A methionine in a loop of the target, a tautomerase family protein, was the landmark of a site that also took in a helical surface. The binder was an antibody Fv, with its heavy chain (HC) and light chain (LC) each numbered sequentially. All structures and binding outcomes here were predictions drawn from modelled interfaces, not measurements.

Target sequence: MPLVRISLLRGKSRAYRNAIAENVYQALRERFNVPEDDRFMVITEHDPEELIFSRSYMGMARTDDFVLIQLTVSNTRTQAQKNALYARIVERLQQDPGIAPDDVMISLVEGDKGNWSFGQGLAQYVM

Starting binder: VH: EVQLVQSGAEVKKPGSSVKVSCKASGGDFRQHYMSWVRQAPGQGLEWMGVIVPLFGSTDYAQKFQGRVTITADESTSTAYMELSSLRSEDTAVYYCARMNYSSSPDDPSYWGQGTLVTVSS VL: NFMLTQPHSVSESPGKTVTISCTRSSGDIAVWGVQWYQQRPGSAPTTVIYRGDKRPSGVPDRFSGSIDSSSNSASLTISGLKTEDEADYYCQSIDYETQSFVFGGGTKLTVL

Computed backbone of the complex, before any changes:
């Protein structure tokens, strides 16, 4: 179960934002073997004072196309699988909607199965 | 206007170690990848490993794992590559390089001048 | 783990066009493209193409790069060949799972 949060600056079209969400989901399907319909995503647009980022940290050349992608996933993947996911997200976003690699920042947080409740106040993974 | 200046040539015996330095000027040394690449006489380029000086994190090519150590000294803006248990096939020119995947046309890769290490009996 | 395969040598006359290929044995070459380096004898390498088709500032526009996803290959094309283009040329790519860099074997360009 990946939970995805996508943060970007205000001013992109709905089609642009949908392309980001779709391509992150497809990368998760391809590299993390996420099942069809296992899709939980939040997209948030920000004014500049509400999304603050370095243009040059680690030698980057970032623009106003900057997108922050936060992933919460189970702790069941190797470092190689995570590396492949990061690369695939960047590849897909460069193809559609055309975001440069320097503008894509990914934060991944891992948790145990007991850290999820899909509803009803129950931890379904550990039932 | 990044410049990478390496230490001078060395002659070493088999079984010994060599430590090559790479002093950077210009740019922010801490926040850029620094790779080491070698080239044996008449041969191609071979990547050895990388350091991110700000974090001290390193990654090594499997061929050199256990023999290579890459370090950095932020206070002197200098990276180091140490290769141990030297053999004759380690004779090569050793380069430090800032190899970037920038999306900007104004941020090219930078290479040091190379350091010849000769391993002979 | 993958290899980048280049021809050992190519030659062409001044003013003509040459193409140097770089084929990746496994994994998608198109992800971040390929870097191309020029190395003149006795000198350190310099970048002539990055990310498959982009040219650094100061590199002549007669240098161009391309990616062919169907053959999993990259090409460096040099038009209007000059004698100063005589050098070794290396492609380089990345292994995403290990985050290691891989060079092709190099191509010696002779300008006759």
């Amino acid at each position: 179960m990946p939970l995805v949060r996508i943060s970007l600056l205000r001013g992109k079209s709905r089609a642009y934002r949908n392309a980001i969400a779709e391509n992150v989901y497809q990368a998760l399907r391809e590299r993390f073997n996420v099942p069809e319909d296992d899709r939980f995503m939040v997209i948030t647009e920000h004014d500049p004072e509400e999304l603050i980022f370095s243009r040059s940290y680690m030698g980057m050349a970032r623009t106003d196309d900057f997108v922050l992608i936060q992933l919460t996933v189970s702790n069941t993947r190797t470092q190689a699988q995570k590396n492949a996911l990061y690369a695939r997200i960047v590849e897909r976003l460069q193809q559609d909607p055309g975001i440069a690699p320097d503008d894509v920042m990914i934060s991944l947080v891992e948790g145990d199965k007991g850290n999820w409740s899909f509803g009803q106040g129950l931890a379904q993974y550990v039932m | 206007e990044v410049q990478l200046v390496q230490s001078g040539a060395e002659v070493k015996k088999p079984g010994s170690s060599v430590k090559v330095s790479c002093k950077a000027s210009g740019g922010d040394f801490r926040q850029h990848y620094m790779s080491w690449v070698r080239q044996a006489p008449g041969q191609g380029l071979e990547w050895m490993g990388v350091i991110v000086p700000l974090f001290g994190s390193t990654d090594y090519a499997q061929k050199f794992q256990g023999r290579v150590t890459i370090t950095a000294d932020e206070s002197t803006s200098t990276a180091y590559m140490e290769l141990s248990s030297l053999r004759s096939e380690d004779t090569a020119v050793y380069y430090c390089a800032r190899m970037n995947y920038s999306s900007s046309p104004d941020d090219p890769s930078y290479w040091g001048q190379g350091t010849l290490v000769t391993v002979s009996s | 783990n993958f290899m980048l395969t280049q021809p050992h040598s190519v030659s062409e006359s001044p003013g003509k066009t040459v193409t140097i290929s770089c084929t990746r044995s496994s994994g998608d070459i198109a992800v971040w493209g390929v870097q191309w380096y020029q190395q003149r004898p006795g000198s350190a390498p310099t970048t002539v193409i990055y990310r498959g088709d982009k040219r650094p500032s100061g590199v002549p526009d007669r240098f161009s790069g391309s990616i062919d996803s169907s053959s999993n290959s990259a090409s460096l094309t040099i038009s209007g060949l000059k004698t100063e283009d005589e050098a070794d040329y290396y492609c380089q790519s990345i292994d995403y799972e290990t985050q290691s860099f891989v060079f092709g074997g190099g191509t010696k360009l002779t300008v006759l």

At the start, HC Gln31, Leu54 and Phe55 gathered around target Tyr57 and Met58, while HC Ser103 hydrogen-bonded to target Asp102. The LC lay along the target from Ala80 to Glu91. Each mutant was made from the best design so far, the incumbent, and compared with it.

## Mutant 1: HC Q31F

Predicted affinity following HC Q31F decreased, and the starting design stayed. HC Gln31 had rested against target Tyr57 and Met58 and hydrogen-bonded to the Met58 backbone. Phenylalanine cannot supply that side-chain bond, a plausible cost, although it could not be placed reliably.

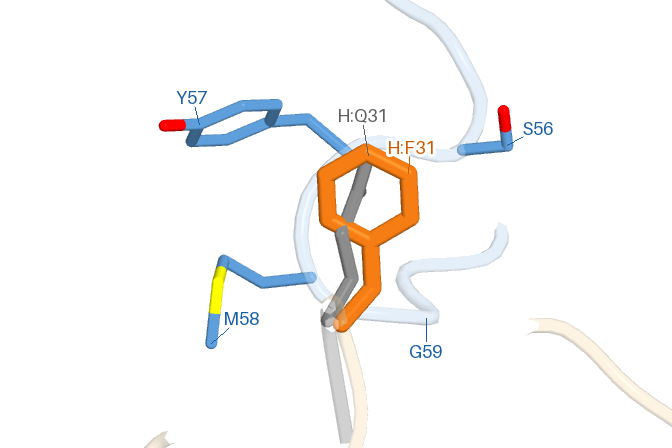
HC Q31F, with the old side chain in gray, the new in orange, and target residues including Tyr57 and Met58 in blue. Dashes in these pictures mark polar contacts in a single prediction; a bond that most other predictions lack is treated as absent in the text.

## Mutant 2: HC P105S

The HC P105S mutant was predicted to perform better than the incumbent and replaced it. Proline had made no lasting contact, and serine only grazed target Gly59, Ala61 and Asp102. The gains lay elsewhere: HC Tyr33 met target Met58, HC Ser102 hydrogen-bonded to target Asp102, and HC Ser103 settled against target Pro101. Removing proline's backbone constraint may have let the loop seat better.

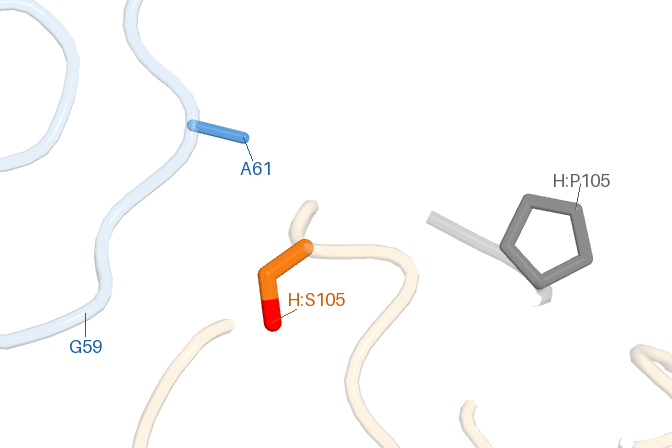
HC P105S near target Gly59 and Ala61, with the old binder laid onto the new pose.

## Mutant 3: HC S103T

What HC S103T produced was essentially unaltered predicted binding, so the incumbent stood. Serine had leaned on target Pro101 and hydrogen-bonded to both the backbone and side chain of Asp102. Threonine merely brushed the two residues, and the contacts did not explain why this cost so little.

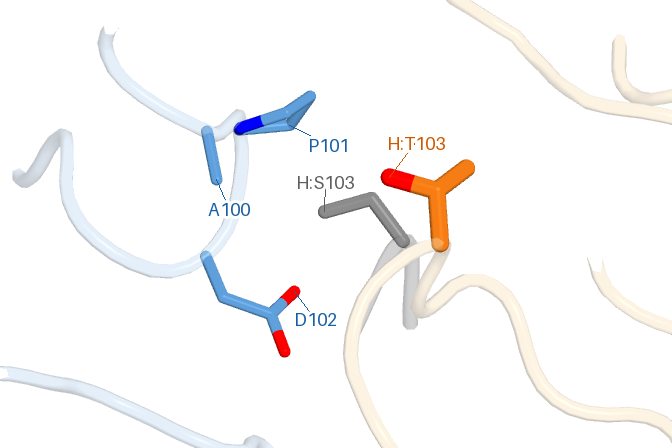
HC S103T beside target Ala100, Pro101 and Asp102.

## Mutant 4: HC Y33E and LC V31L

Computed affinity following HC Y33E and LC V31L fell sharply, and both were dropped. HC Tyr33 had touched target Met58, and LC Val31 had touched target Glu91 and Gln94. Neither replacement had a dependable position. A carboxylate would be a poor partner for methionine, but the two mutations were not tested separately.

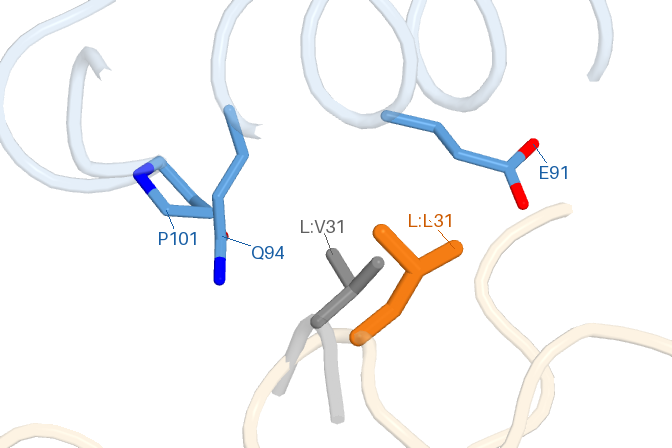
LC V31L near target Glu91, Gln94 and Pro101, with the mutant laid onto the earlier pose.

## Mutant 5: HC S103H

The HC S103H mutant performed worse than the incumbent in the model and was set aside. Histidine traded serine's hydrogen bonds for glancing contact with target Pro101 and Asp102. HC Leu54 and Phe55 also came away from target Tyr57 and Met58, respectively, suggesting that the bulky ring shifted the wider fit.

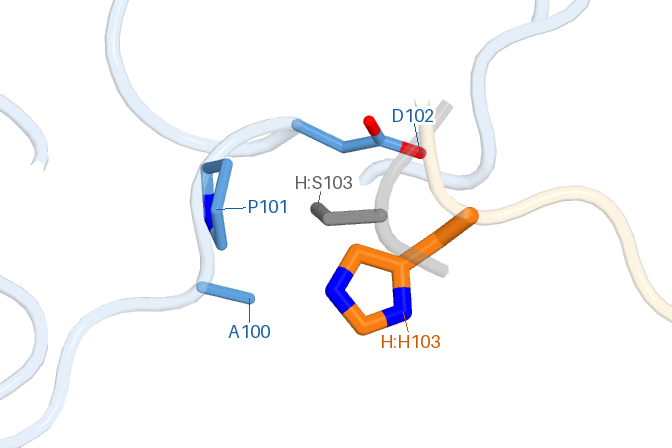
HC S103H beside target Ala100, Pro101 and Asp102.

## Mutant 6: HC V52T

HC V52T produced much weaker predicted binding and was not kept. Valine had lain against target Met58, whereas threonine's placement was uncertain. The two have nearly the same shape, so the likely penalty was a hydroxyl replacing a methyl beside a nonpolar side chain.

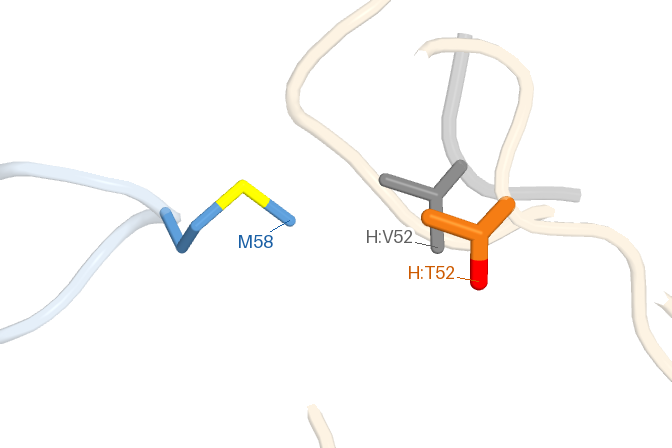
HC V52T beside target Met58.

## Mutant 7: LC Y96A

Predicted affinity following LC Y96A increased greatly, making this mutant the incumbent. Tyrosine had by now only skimmed target Asn83 and Ala87. Alanine kept a light touch on Ala87, while HC Leu54 lost contact with target Tyr57. These contacts did not account for the gain, though the ring may have been awkward to accommodate against the helix.

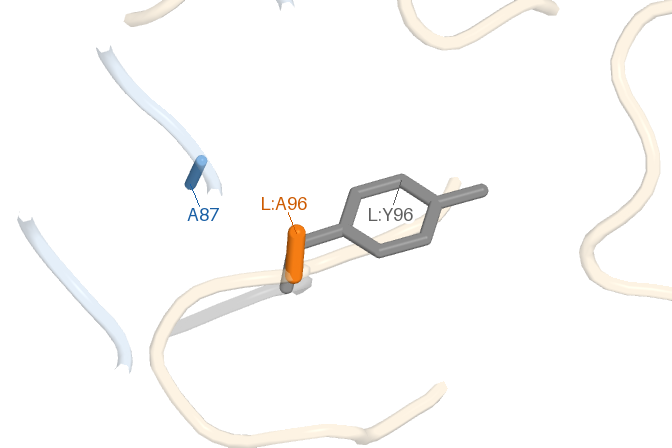
LC Y96A beside target Ala87.

## Mutant 8: HC S102R

The HC S102R mutant was predicted to perform far worse than the incumbent, which remained. Arginine reached target Pro101 but gave up serine's hydrogen bond to target Asp102. Neighboring HC Ser103 also lost its Pro101 contact and its backbone-mediated bonds with Asp102. An opposite charge apparently could not make up for a disturbed fit.

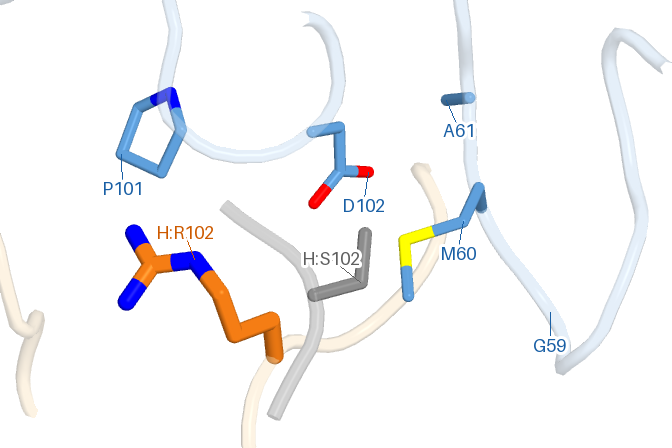
HC S102R among target Gly59, Met60, Ala61, Pro101 and Asp102.

## Mutant 9: HC S103K

What HC S103K produced was much weaker modelled binding, and it was discarded. Where serine had held target Pro101 and Asp102, lysine made only faint contact with target Gly59 and Ala61. At target Glu91, LC Trp32 gained packing and LC Asp28 lost it. Lysine was probably too long for serine's place.

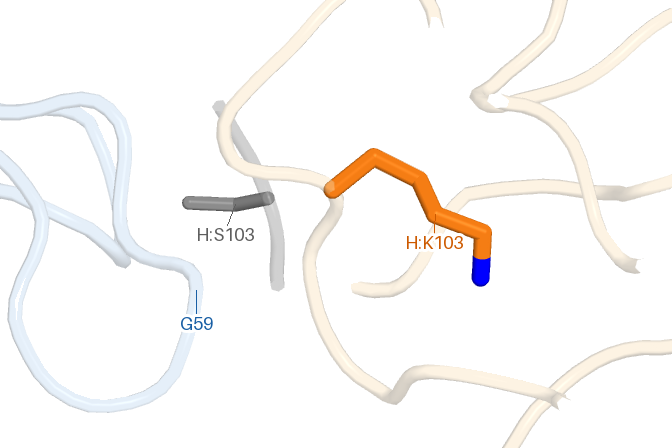
HC S103K near target Gly59, with the old binder laid onto the new pose.

## Mutant 10: HC S102N

Expected affinity following HC S102N dropped steeply, leaving the incumbent in place. Serine's hydrogen bond to target Asp102 gave way to a marginal contact, and HC Ser103 lost the same interactions as with arginine. Even a modestly larger polar group seemed too much at this position.

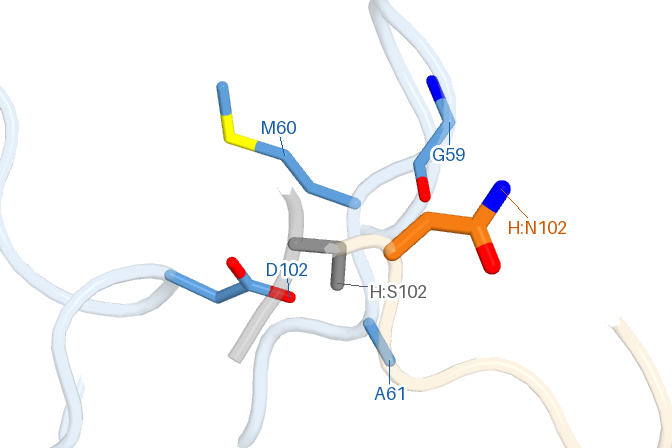
HC S102N among target Gly59, Met60, Ala61 and Asp102.

## Mutant 11: HC S105R and LC E97Q

The mutant carrying HC S105R and LC E97Q performed far worse in prediction and was rejected. Unlike the loosely engaged serine, HC Arg105 pressed against target Gly59 and hydrogen-bonded to its backbone. LC Gln97 kept glutamate's contact with target Ala84 and added a backbone hydrogen bond to target Asn83. However, HC Ser103 lost its bonds to target Asp102. Neither mutation could be blamed alone.

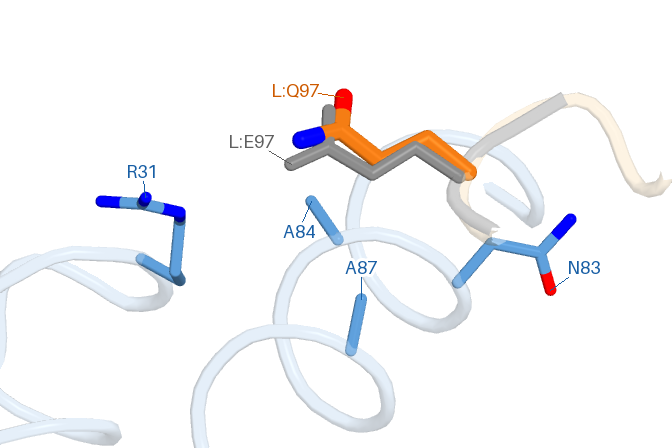
LC E97Q near target Arg31, Asn83, Ala84 and Ala87.

## Mutant 12: LC D28N and LC V31W

Together, LC D28N and V31W produced much weaker computed binding, and neither was retained. LC Asp28 had hydrogen-bonded to target Gln95 and, through its backbone, to target Glu91, whereas asparagine held no stable contact. LC Trp31 touched target Glu91 and Gln95 in place of valine's Glu91 and Gln94, and HC Ser103 lost bonds to target Asp102. The indole may have displaced its neighbor, but the effects could not be separated.

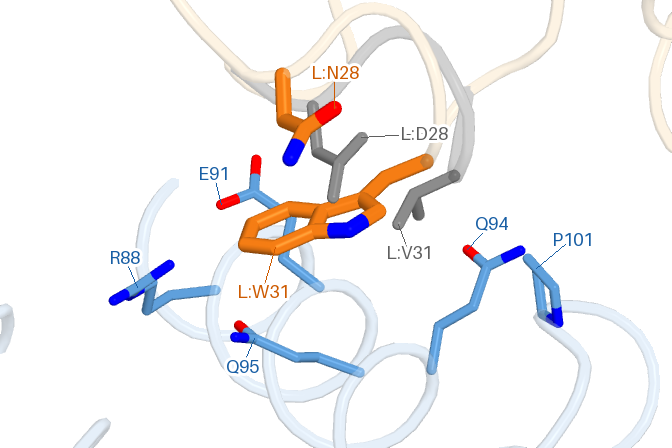
LC D28N and V31W near target Glu91, Gln94 and Gln95.

## Mutant 13: LC A96K

Predicted affinity following LC A96K decreased greatly, so alanine stayed. It had sat lightly against target Ala87, while lysine found no reliable position. Taken with the tyrosine result, this suggested limited room beside the helix.

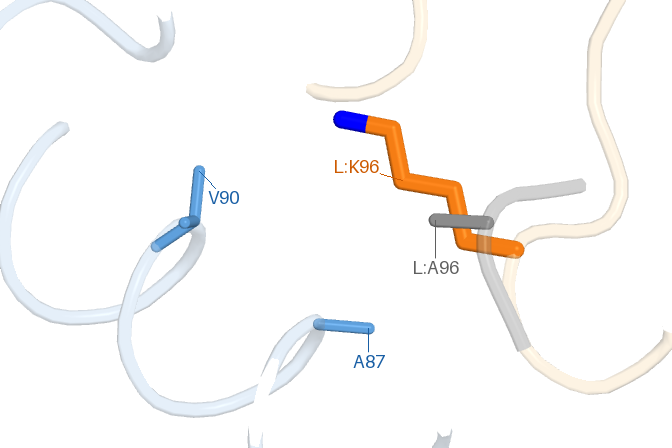
LC A96K beside target Ala87 and Val90.

## Mutant 14: HC H32T and HC S103T

The mutant combining HC H32T and S103T was predicted to perform better than the incumbent and succeeded it. HC His32 had grazed target Gly59, and Thr32 instead grazed target Met58. HC Thr103 again exchanged serine's bonds for slight contact with target Pro101 and Asp102, while LC Glu97 gained a salt bridge to target Arg31. S103T alone had been neutral in an earlier background, so the gain could have come from H32T or from the combination.

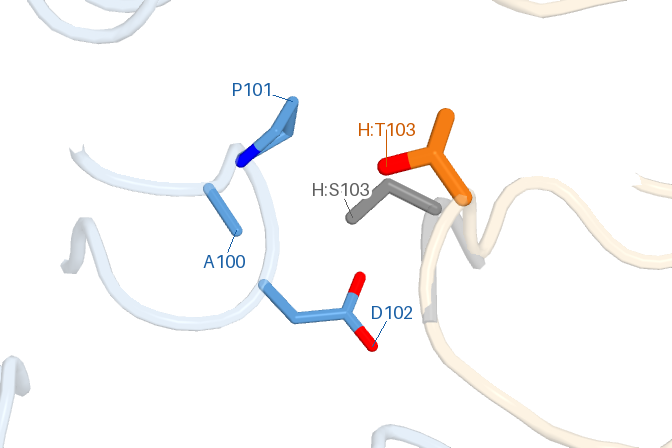
HC S103T beside target Ala100, Pro101 and Asp102.

## The design and the site

Mutant 14 was the best overall, carrying HC H32T, S103T and P105S with LC Y96A. Its interface was modelled with confidence, and its predicted binding was far better than at the start.

Final binder: VH: EVQLVQSGAEVKKPGSSVKVSCKASGGDFRQTYMSWVRQAPGQGLEWMGVIVPLFGSTDYAQKFQGRVTITADESTSTAYMELSSLRSEDTAVYYCARMNYSTSSDDPSYWGQGTLVTVSS VL: NFMLTQPHSVSESPGKTVTISCTRSSGDIAVWGVQWYQQRPGSAPTTVIYRGDKRPSGVPDRFSGSIDSSSNSASLTISGLKTEDEADYYCQSIDAETQSFVFGGGTKLTVL

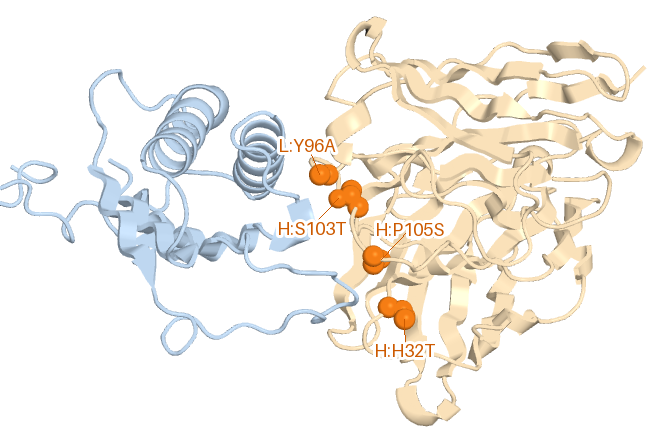
The final complex, with the target in pale blue, the binder in pale orange, and side chains changed from the start as orange spheres.

The predictions favored a largely nonpolar enclosure for target Met58, built from HC Tyr33, Val52 and Phe55, with HC Gln31 bonding to the methionine's backbone. Near target Asp102 they favored small hydroxyl-bearing HC residues: Ser102 for a hydrogen bond, Ser104 for packing, serine or threonine at 103, and serine over proline at 105.

Along the target's helix, the preferred design set LC Ala96 against Ala87, LC Trp32 against Ala87, Val90 and Glu91, and LC Asp28 and Val31 around Glu91, Gln94 and Gln95. Acidic LC Glu97 paired with target Arg31. The predictions argued against phenylalanine at HC 31, added polarity at HC 52, and long or bulky side chains at HC 102, HC 103 and LC 96, even where a positive charge looked complementary.